Student: A phenylalanine sits among the helices of this site, on a DUF4404 family protein from Desulfobacterales. The target is: MLKHTLEKIETKIKYSPNIPKDKKKEYFELLNELNADINELSKTQKETAESIKGFTKISAHEATRDQIDPNLVRISLEGLSSSVKELHASYPKLVNTVNSICSFLSKIGI

The starting minibinder, where every swap is made, is: MEVRREDDDILRIEIEVDGYRFTLLAVRVDDEIGEWEAVFVFARGGGIHVRRGNAKSEEEAVREAERIAREAARELEAEQ

Predicted complex (target, then binder):
Amino acid sequence: MLKHTLEKIETKIKYSPNIPKDKKKEYFELLNELNADINELSKTQKETAESIKGFTKISAHEATRDQIDPNLVRISLEGLSSSVKELHASYPKLVNTVNSICSFLSKIGI
Amino acid sequence: MEVRREDDDILRIEIEVDGYRFTLLAVRVDDEIGEWEAVFVFARGGGIHVRRGNAKSEEEAVREAERIAREAARELEAEQ
Repeated sequence: MLKHTLEKIETKIKYSPNIPKDKKKEYFELLNELNADINELSKTQKETAESIKGFTKISAHEATRDQIDPNLVRISLEGLSSSVKELHASYPKLVNTVNSICSFLSKIGI
Repeated sequence: MEVRREDDDILRIEIEVDGYRFTLLAVRVDDEIGEWEAVFVFARGGGIHVRRGNAKSEEEAVREAERIAREAARELEAEQ
């Protein structure tokens, strides 16, 4: 994700009605960490990195909507998890960051 | 087929093919040059399927989503 894309996501998080105020910083920090991991991956696996970036954008969009669509949240998070499943041995930090994002959104009822 | 822009970078495409309903999401991943790279997700039989298609415009992304949905419908029919 590029810098201005992250700024758009940060704004969406800031105004989200569904993310608890005390959890918004944690979510954005996880997304920042994932962005750094994606940028590193893109040096060797550009198509995979673009796929992960896309699912990250989709999941952030679905998590920050005024009216949550549970099916699209589930689909977006499963897509994100699927996009990294073969990276566990090669990029364990990236996979762990993705798992943390999915766990975080699940814990807050999204 | 219904196409809805969810965001500057995200399209939601709902389509029915041969009695199967699909919700597909197309996303633009190259923010600097404005190209669409479509990442499509759909659910079938309790599972999630991920497909990727490249698109240079919204119109191409919609056509790719339709092609993917028709292919998925054929796969579902073959599994029956």

Tutor: Its strands lie across target F55 and the surrounding helical face. All structures and binding effects here are computed inferences, not observations.

Student: Is the variant with I10->D, D31->S and V50->L better, worse or the same?

Tutor: Far worse, as predicted, with no reliable pose. In the starting design, I10 rests against target I58 and H61, D31 pairs with target K57, and V50 touches target F55. Burying aspartate beside I58 may be costly.

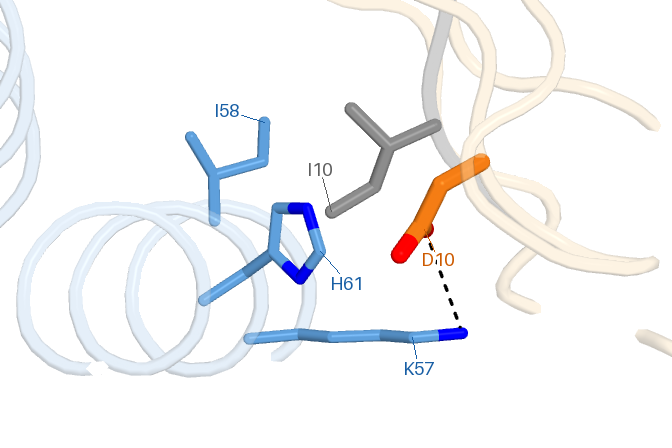
I10->D near target K57, I58 and H61, with the old side chain gray, the new orange and target residues blue. The close-ups each come from a single predicted structure, whose polar contacts are dashed; the discussion ignores those that don't recur across predictions.

Student: Are D8->Q, V29->E and V41->I likely to make it stickier?

Tutor: No, likely less sticky, and the placement is uncertain. D8 gives up a salt bridge to target K8, and V41's partner, target I75, faces a larger group. Position 29 brings an acid toward target E50, possibly repelling it.

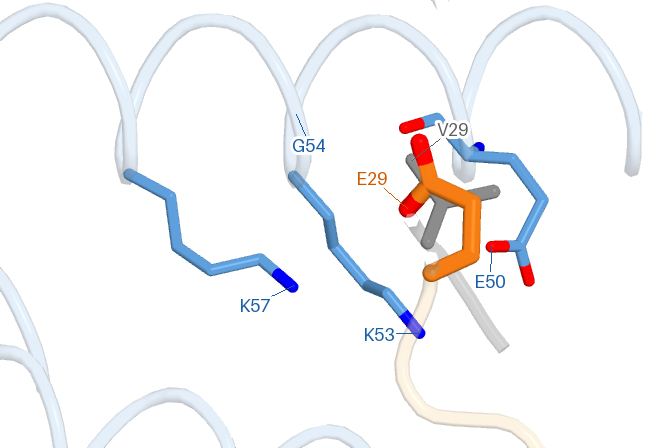
V29->E near target E50, K53 and K57.

Student: Do E6->Q and R52->M weaken or strengthen the grip?

Tutor: They greatly weaken the predicted grip, leaving no dependable pose. Glutamine lacks the charge that pairs E6 with target R65, and methionine cannot copy R52's hydrogen bond to the backbone of target E47.

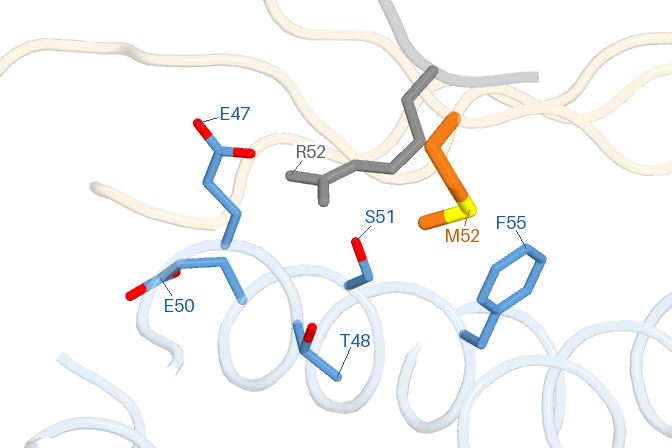
R52->M near target E47, E50 and S51.

Student: What is the expected effect of E6->A, D31->Y and A43->V?

Tutor: Binding is expected to diminish sharply, with no trustworthy placement. A43 has no steady partner, but the other swaps remove acids that pair with target R65 and K57.

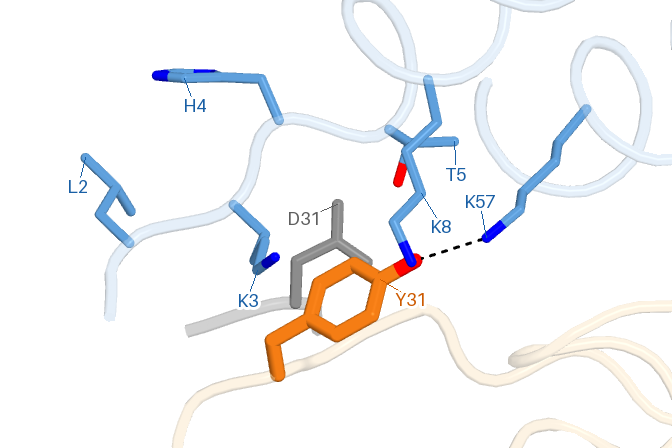
D31->Y near target H4, K8 and K57.

Student: How do V39->F, F40->L and R51->K compare?

Tutor: Far better by prediction, so this becomes the working design. V39 touches only target F55, while F39 also covers S51 and G54. Glycine probably leaves room for a larger neighbor. Binder E37 also reaches target E50. Positions 40 and 51 make no steady contact, though they could contribute indirectly.

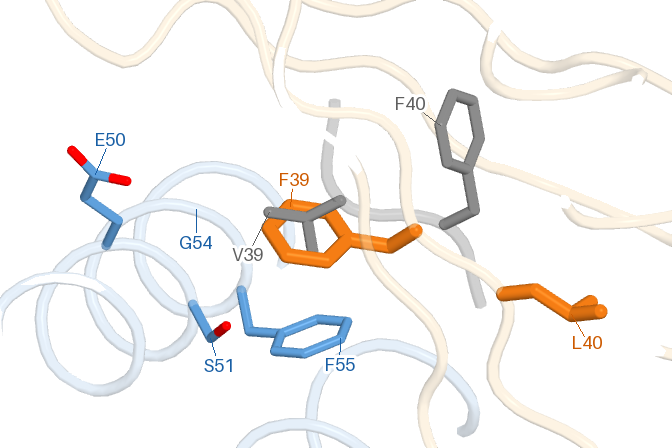
V39->F and F40->L, with target S51, G54 and F55.

Student: Would E6->D and D30->P make it stickier?

Tutor: No, likely far less sticky. The shorter D6 keeps target H61 and R65 but no longer reaches L72. P30 meets target H4, while binder R12 loses its salt bridge to target D69. Reach may matter as well as charge.

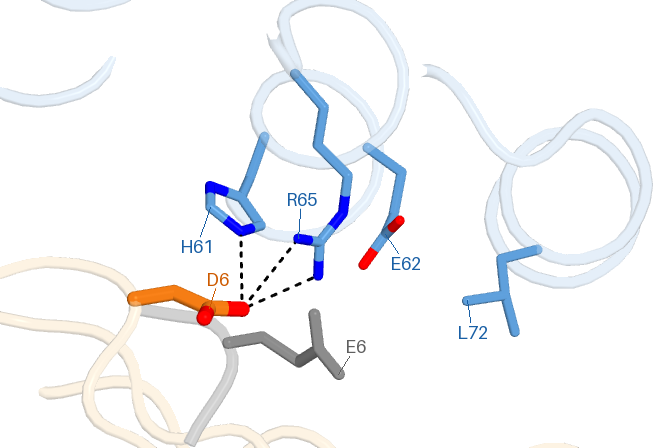
E6->D near target H61, R65 and L72.

Student: What do I10->L, R28->Q and V29->E do to the grip?

Tutor: They weaken it in the model. L10 keeps target H61 but loses I58, and E29 sets its charge beside target E50. Q28 preserves the backbone hydrogen bond to target K57, making it a less likely cause.

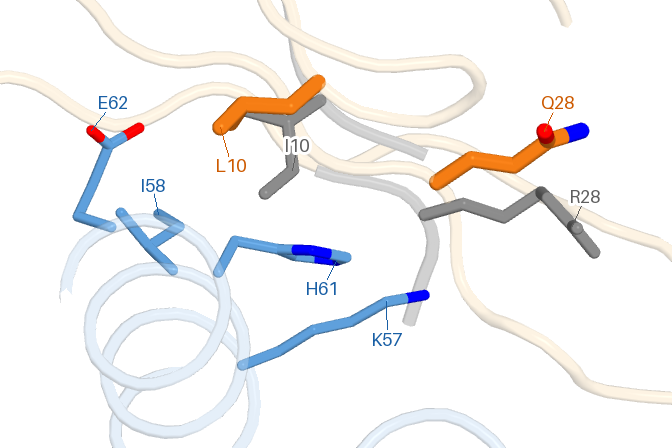
I10->L and R28->Q, with target K57, I58 and H61.

Student: What should I expect from R28->L, E37->L and E79->A?

Tutor: They are expected to enhance binding, and all carry forward. L37 keeps contact with target E50 without glutamate's like charge, a plausible gain. L28 retains the backbone bond to target K57, and position 79 stays off the interface.

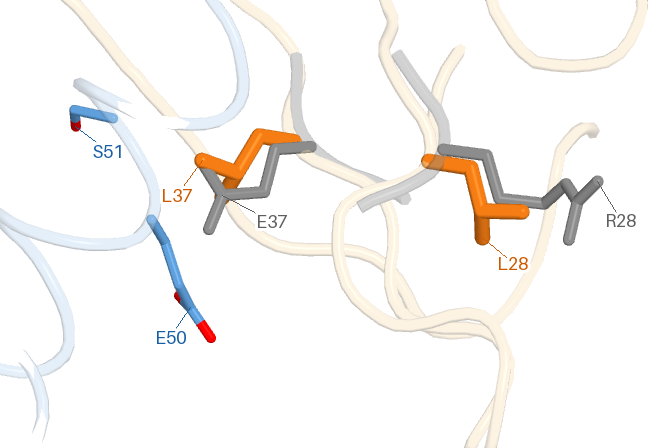
E37->L and R28->L, with target E50 and S51.

Student: Are E6->R, R52->S and A55->E better or worse than the working design?

Tutor: Far worse in the prediction, and the pose shifts. Position 6 loses target H61, R65 and L72, and position 52 loses target E47 and S51. Arginine may be repelled by R65, and serine is probably too short. Position 55 has no steady partner either way.

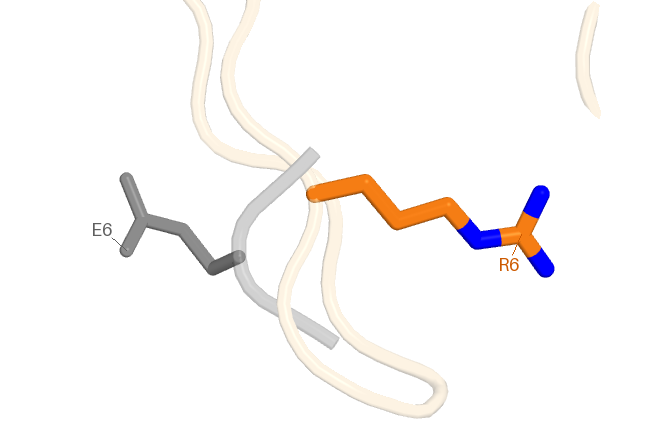
E6->R, with the old binder laid onto the new pose and no target residue close enough to draw.

Student: Is it stickier with D8->E, V27->T and R52->V?

Tutor: No, likely much less sticky. E8 only grazes target K8, losing the salt bridge. T27 hydrogen bonds to target K57 but brings a hydroxyl beside nonpolar I58. V52 gives up arginine's bonds to target E47 and S51.

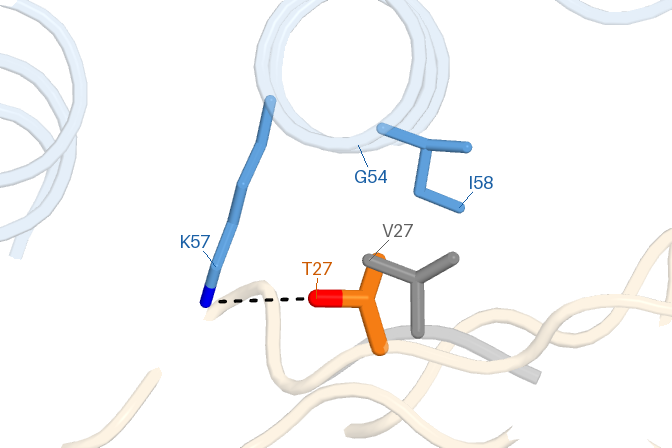
V27->T near target G54, K57 and I58.

Student: Do E6->N, V29->D and V41->W tighten or loosen the grip?

Tutor: They loosen the modelled grip greatly. N6 trades target H61, R65 and L72 for a hydrogen bond to E62. D29 pairs with target K53 but sits near acidic E50. W41 keeps target I75 and loses F55, perhaps through excess bulk.

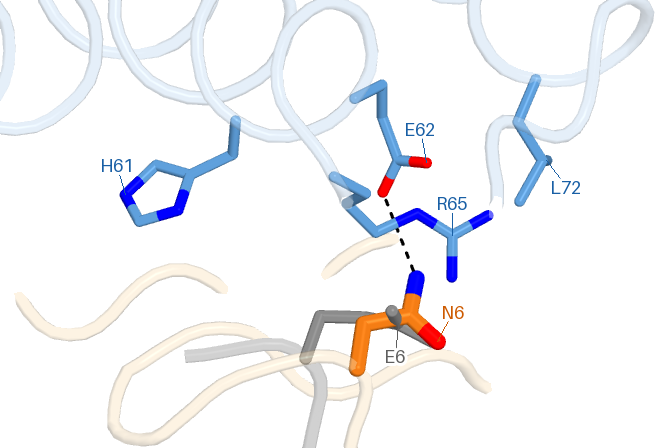
E6->N near target H61, E62 and R65.

Student: What effect is expected from D8->F, L25->M and L28->P?

Tutor: Much diminished binding is expected, with no credible pose. F8 cannot pair with target K8, and M25 alters a contact with target I58 and L72. Proline lacks an amide hydrogen and could disrupt the strand where it bonds to target K57.

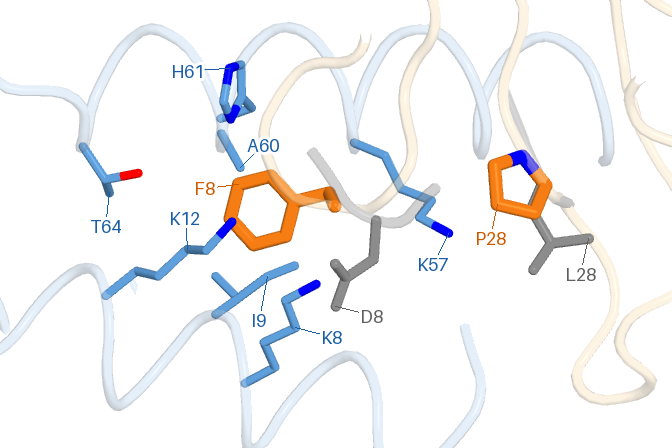
D8->F and L28->P, laid onto the earlier pose near target K8, K12 and K57.

Student: Better, worse or the same with R12->V and G47->E?

Tutor: About the same by prediction, so neither is kept. V12 still touches target L72, and binder R4 takes over the salt bridge to target D69, perhaps compensating. Binder position 47 has no steady contact before or after.

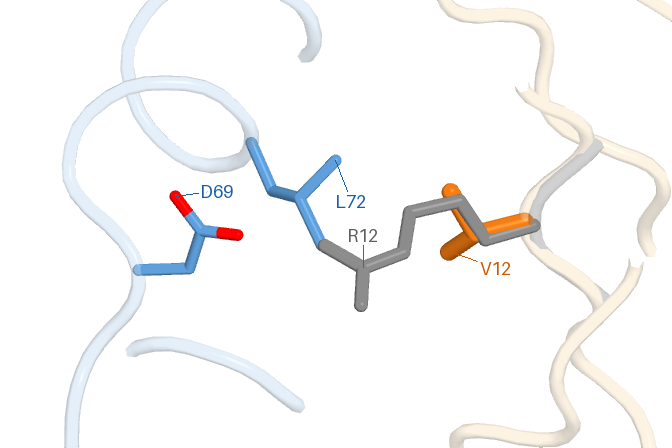
R12->V near target D69 and L72.

Student: Are R4->Y and F39->L likely to add stickiness?

Tutor: Yes, likely stickier, and this is the new working design. Y4 makes no steady contact but removes a positive charge near target R65. L39 keeps target G54 and F55 while releasing S51 and I58, and binder R52 gains a salt bridge to target E50. Either swap could be responsible.

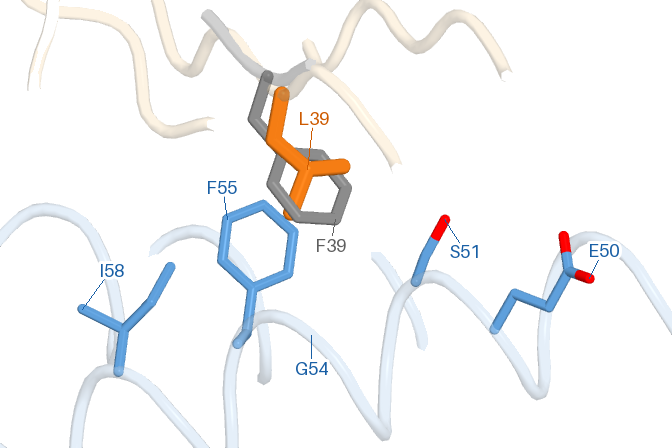
F39->L near target S51, G54, F55 and I58.

Student: How does the grip respond to R12->L, V27->T and V29->Y?

Tutor: It is predicted to weaken greatly. L12 keeps target L72 and Y29 hydrogen bonds to target E50. However, T27 bonds to target K57 while losing G54, and binder I10 and L25 slip from target I58 and L72, respectively. New polar bonds apparently fail to repay lost packing.

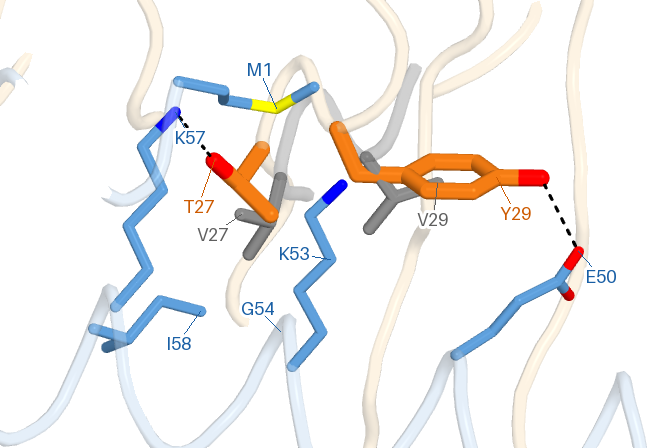
V29->Y and V27->T near target E50, K53, K57 and I58.

Student: And the expected effect of D30->Y, L39->F and R52->E?

Tutor: Binding is expected to fall steeply. Y30 only brushes the target, and F39 regains target S51. E52 still bonds to S51 but loses target E47 and E50. Since F39 appears in earlier working designs, charge reversal beside those acids is the likelier cause.

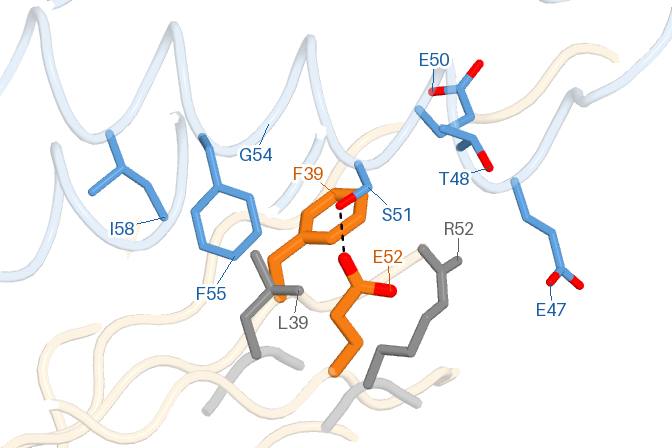
L39->F and R52->E near target E47, E50, S51 and F55.

Student: Where do D7->H and R12->F leave the design?

Tutor: Far worse, by prediction. H7 touches target H61 and R65 but forfeits aspartate's salt bridges to K8 and K12, which probably want an acid. F12 keeps target L72, while binder L25 loses it.

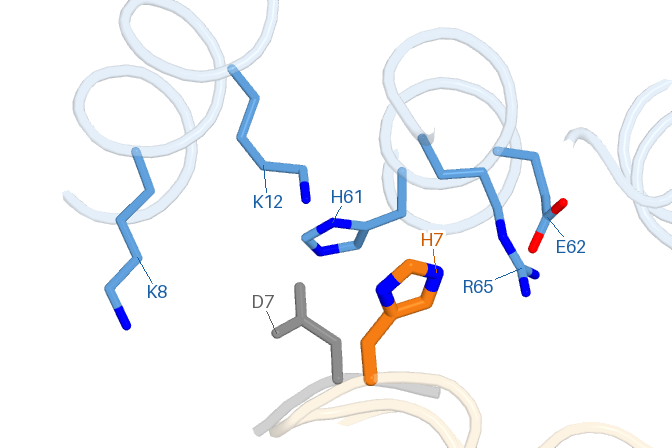
D7->H near target K8, K12, H61 and R65.

Student: Would R12->E, T23->I and V50->G make it stickier?

Tutor: No, likely far less sticky, with no convincing pose. The old residues touch target L72, I75 and F55, respectively. Glycine removes the side chain against F55 and may destabilize the strand, but the swaps cannot be separated.

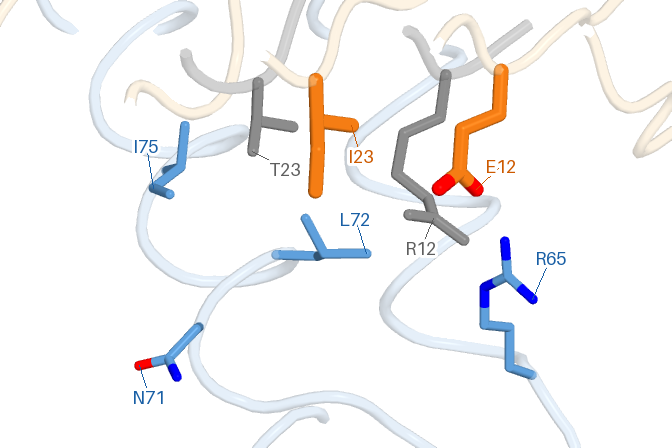
T23->I and R12->E near target R65, L72 and I75.

Student: Do D7->E and V41->S strengthen or weaken the grip?

Tutor: They weaken it greatly in the model. E7 keeps target K12 and H61 but loses K8. S41 replaces nonpolar contact with target F55 and I75 with a hydrogen bond to I75's backbone, probably a poor exchange.

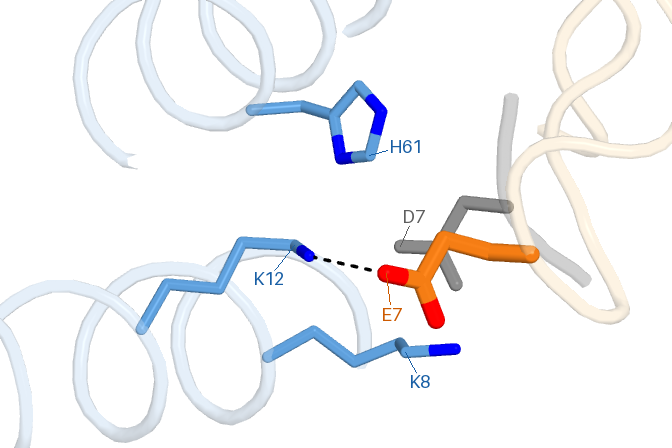
D7->E near target K8, K12 and H61.

Student: Which design is best overall, and what does this target want?

Tutor: The best carries R4->Y, R28->L, E37->L, V39->L, F40->L, R51->K and E79->A. It is predicted to bind far better than the start, with a confidently modelled interface: MEVYREDDDILRIEIEVDGYRFTLLAVLVDDEIGEWLALLVFARGGGIHVKRGNAKSEEEAVREAERIAREAARELEAAQ

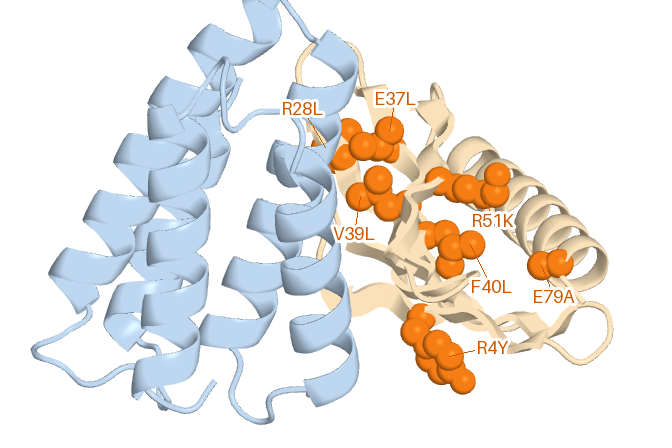
The final complex, with the target pale blue, the binder pale orange and side chains changed from the start as orange spheres.

Tutor: The predictions favor a nonpolar center. Binder I10, L25 and V27 cover target I58, while binder L39, V41 and V50 surround target F55. Leucine or phenylalanine suits position 39, beside target G54.

Around that center, they favor matched charges: binder E6 toward target H61 and R65, binder D7 and D9 toward the target lysines K8, K12 and K57, and binder R52 toward target E47 and E50. Binder L37 offers E50 an uncharged neighbor, and the backbone at 28 and 29 bonds to target K57 and K53.

They disfavor acids at binder position 29, polar groups at 10, 27 and 41, proline at 28, and replacing E6, D7 or R52, even with a similar acid at 6 or 7. Every round combines swaps, so these single-position preferences remain inferences.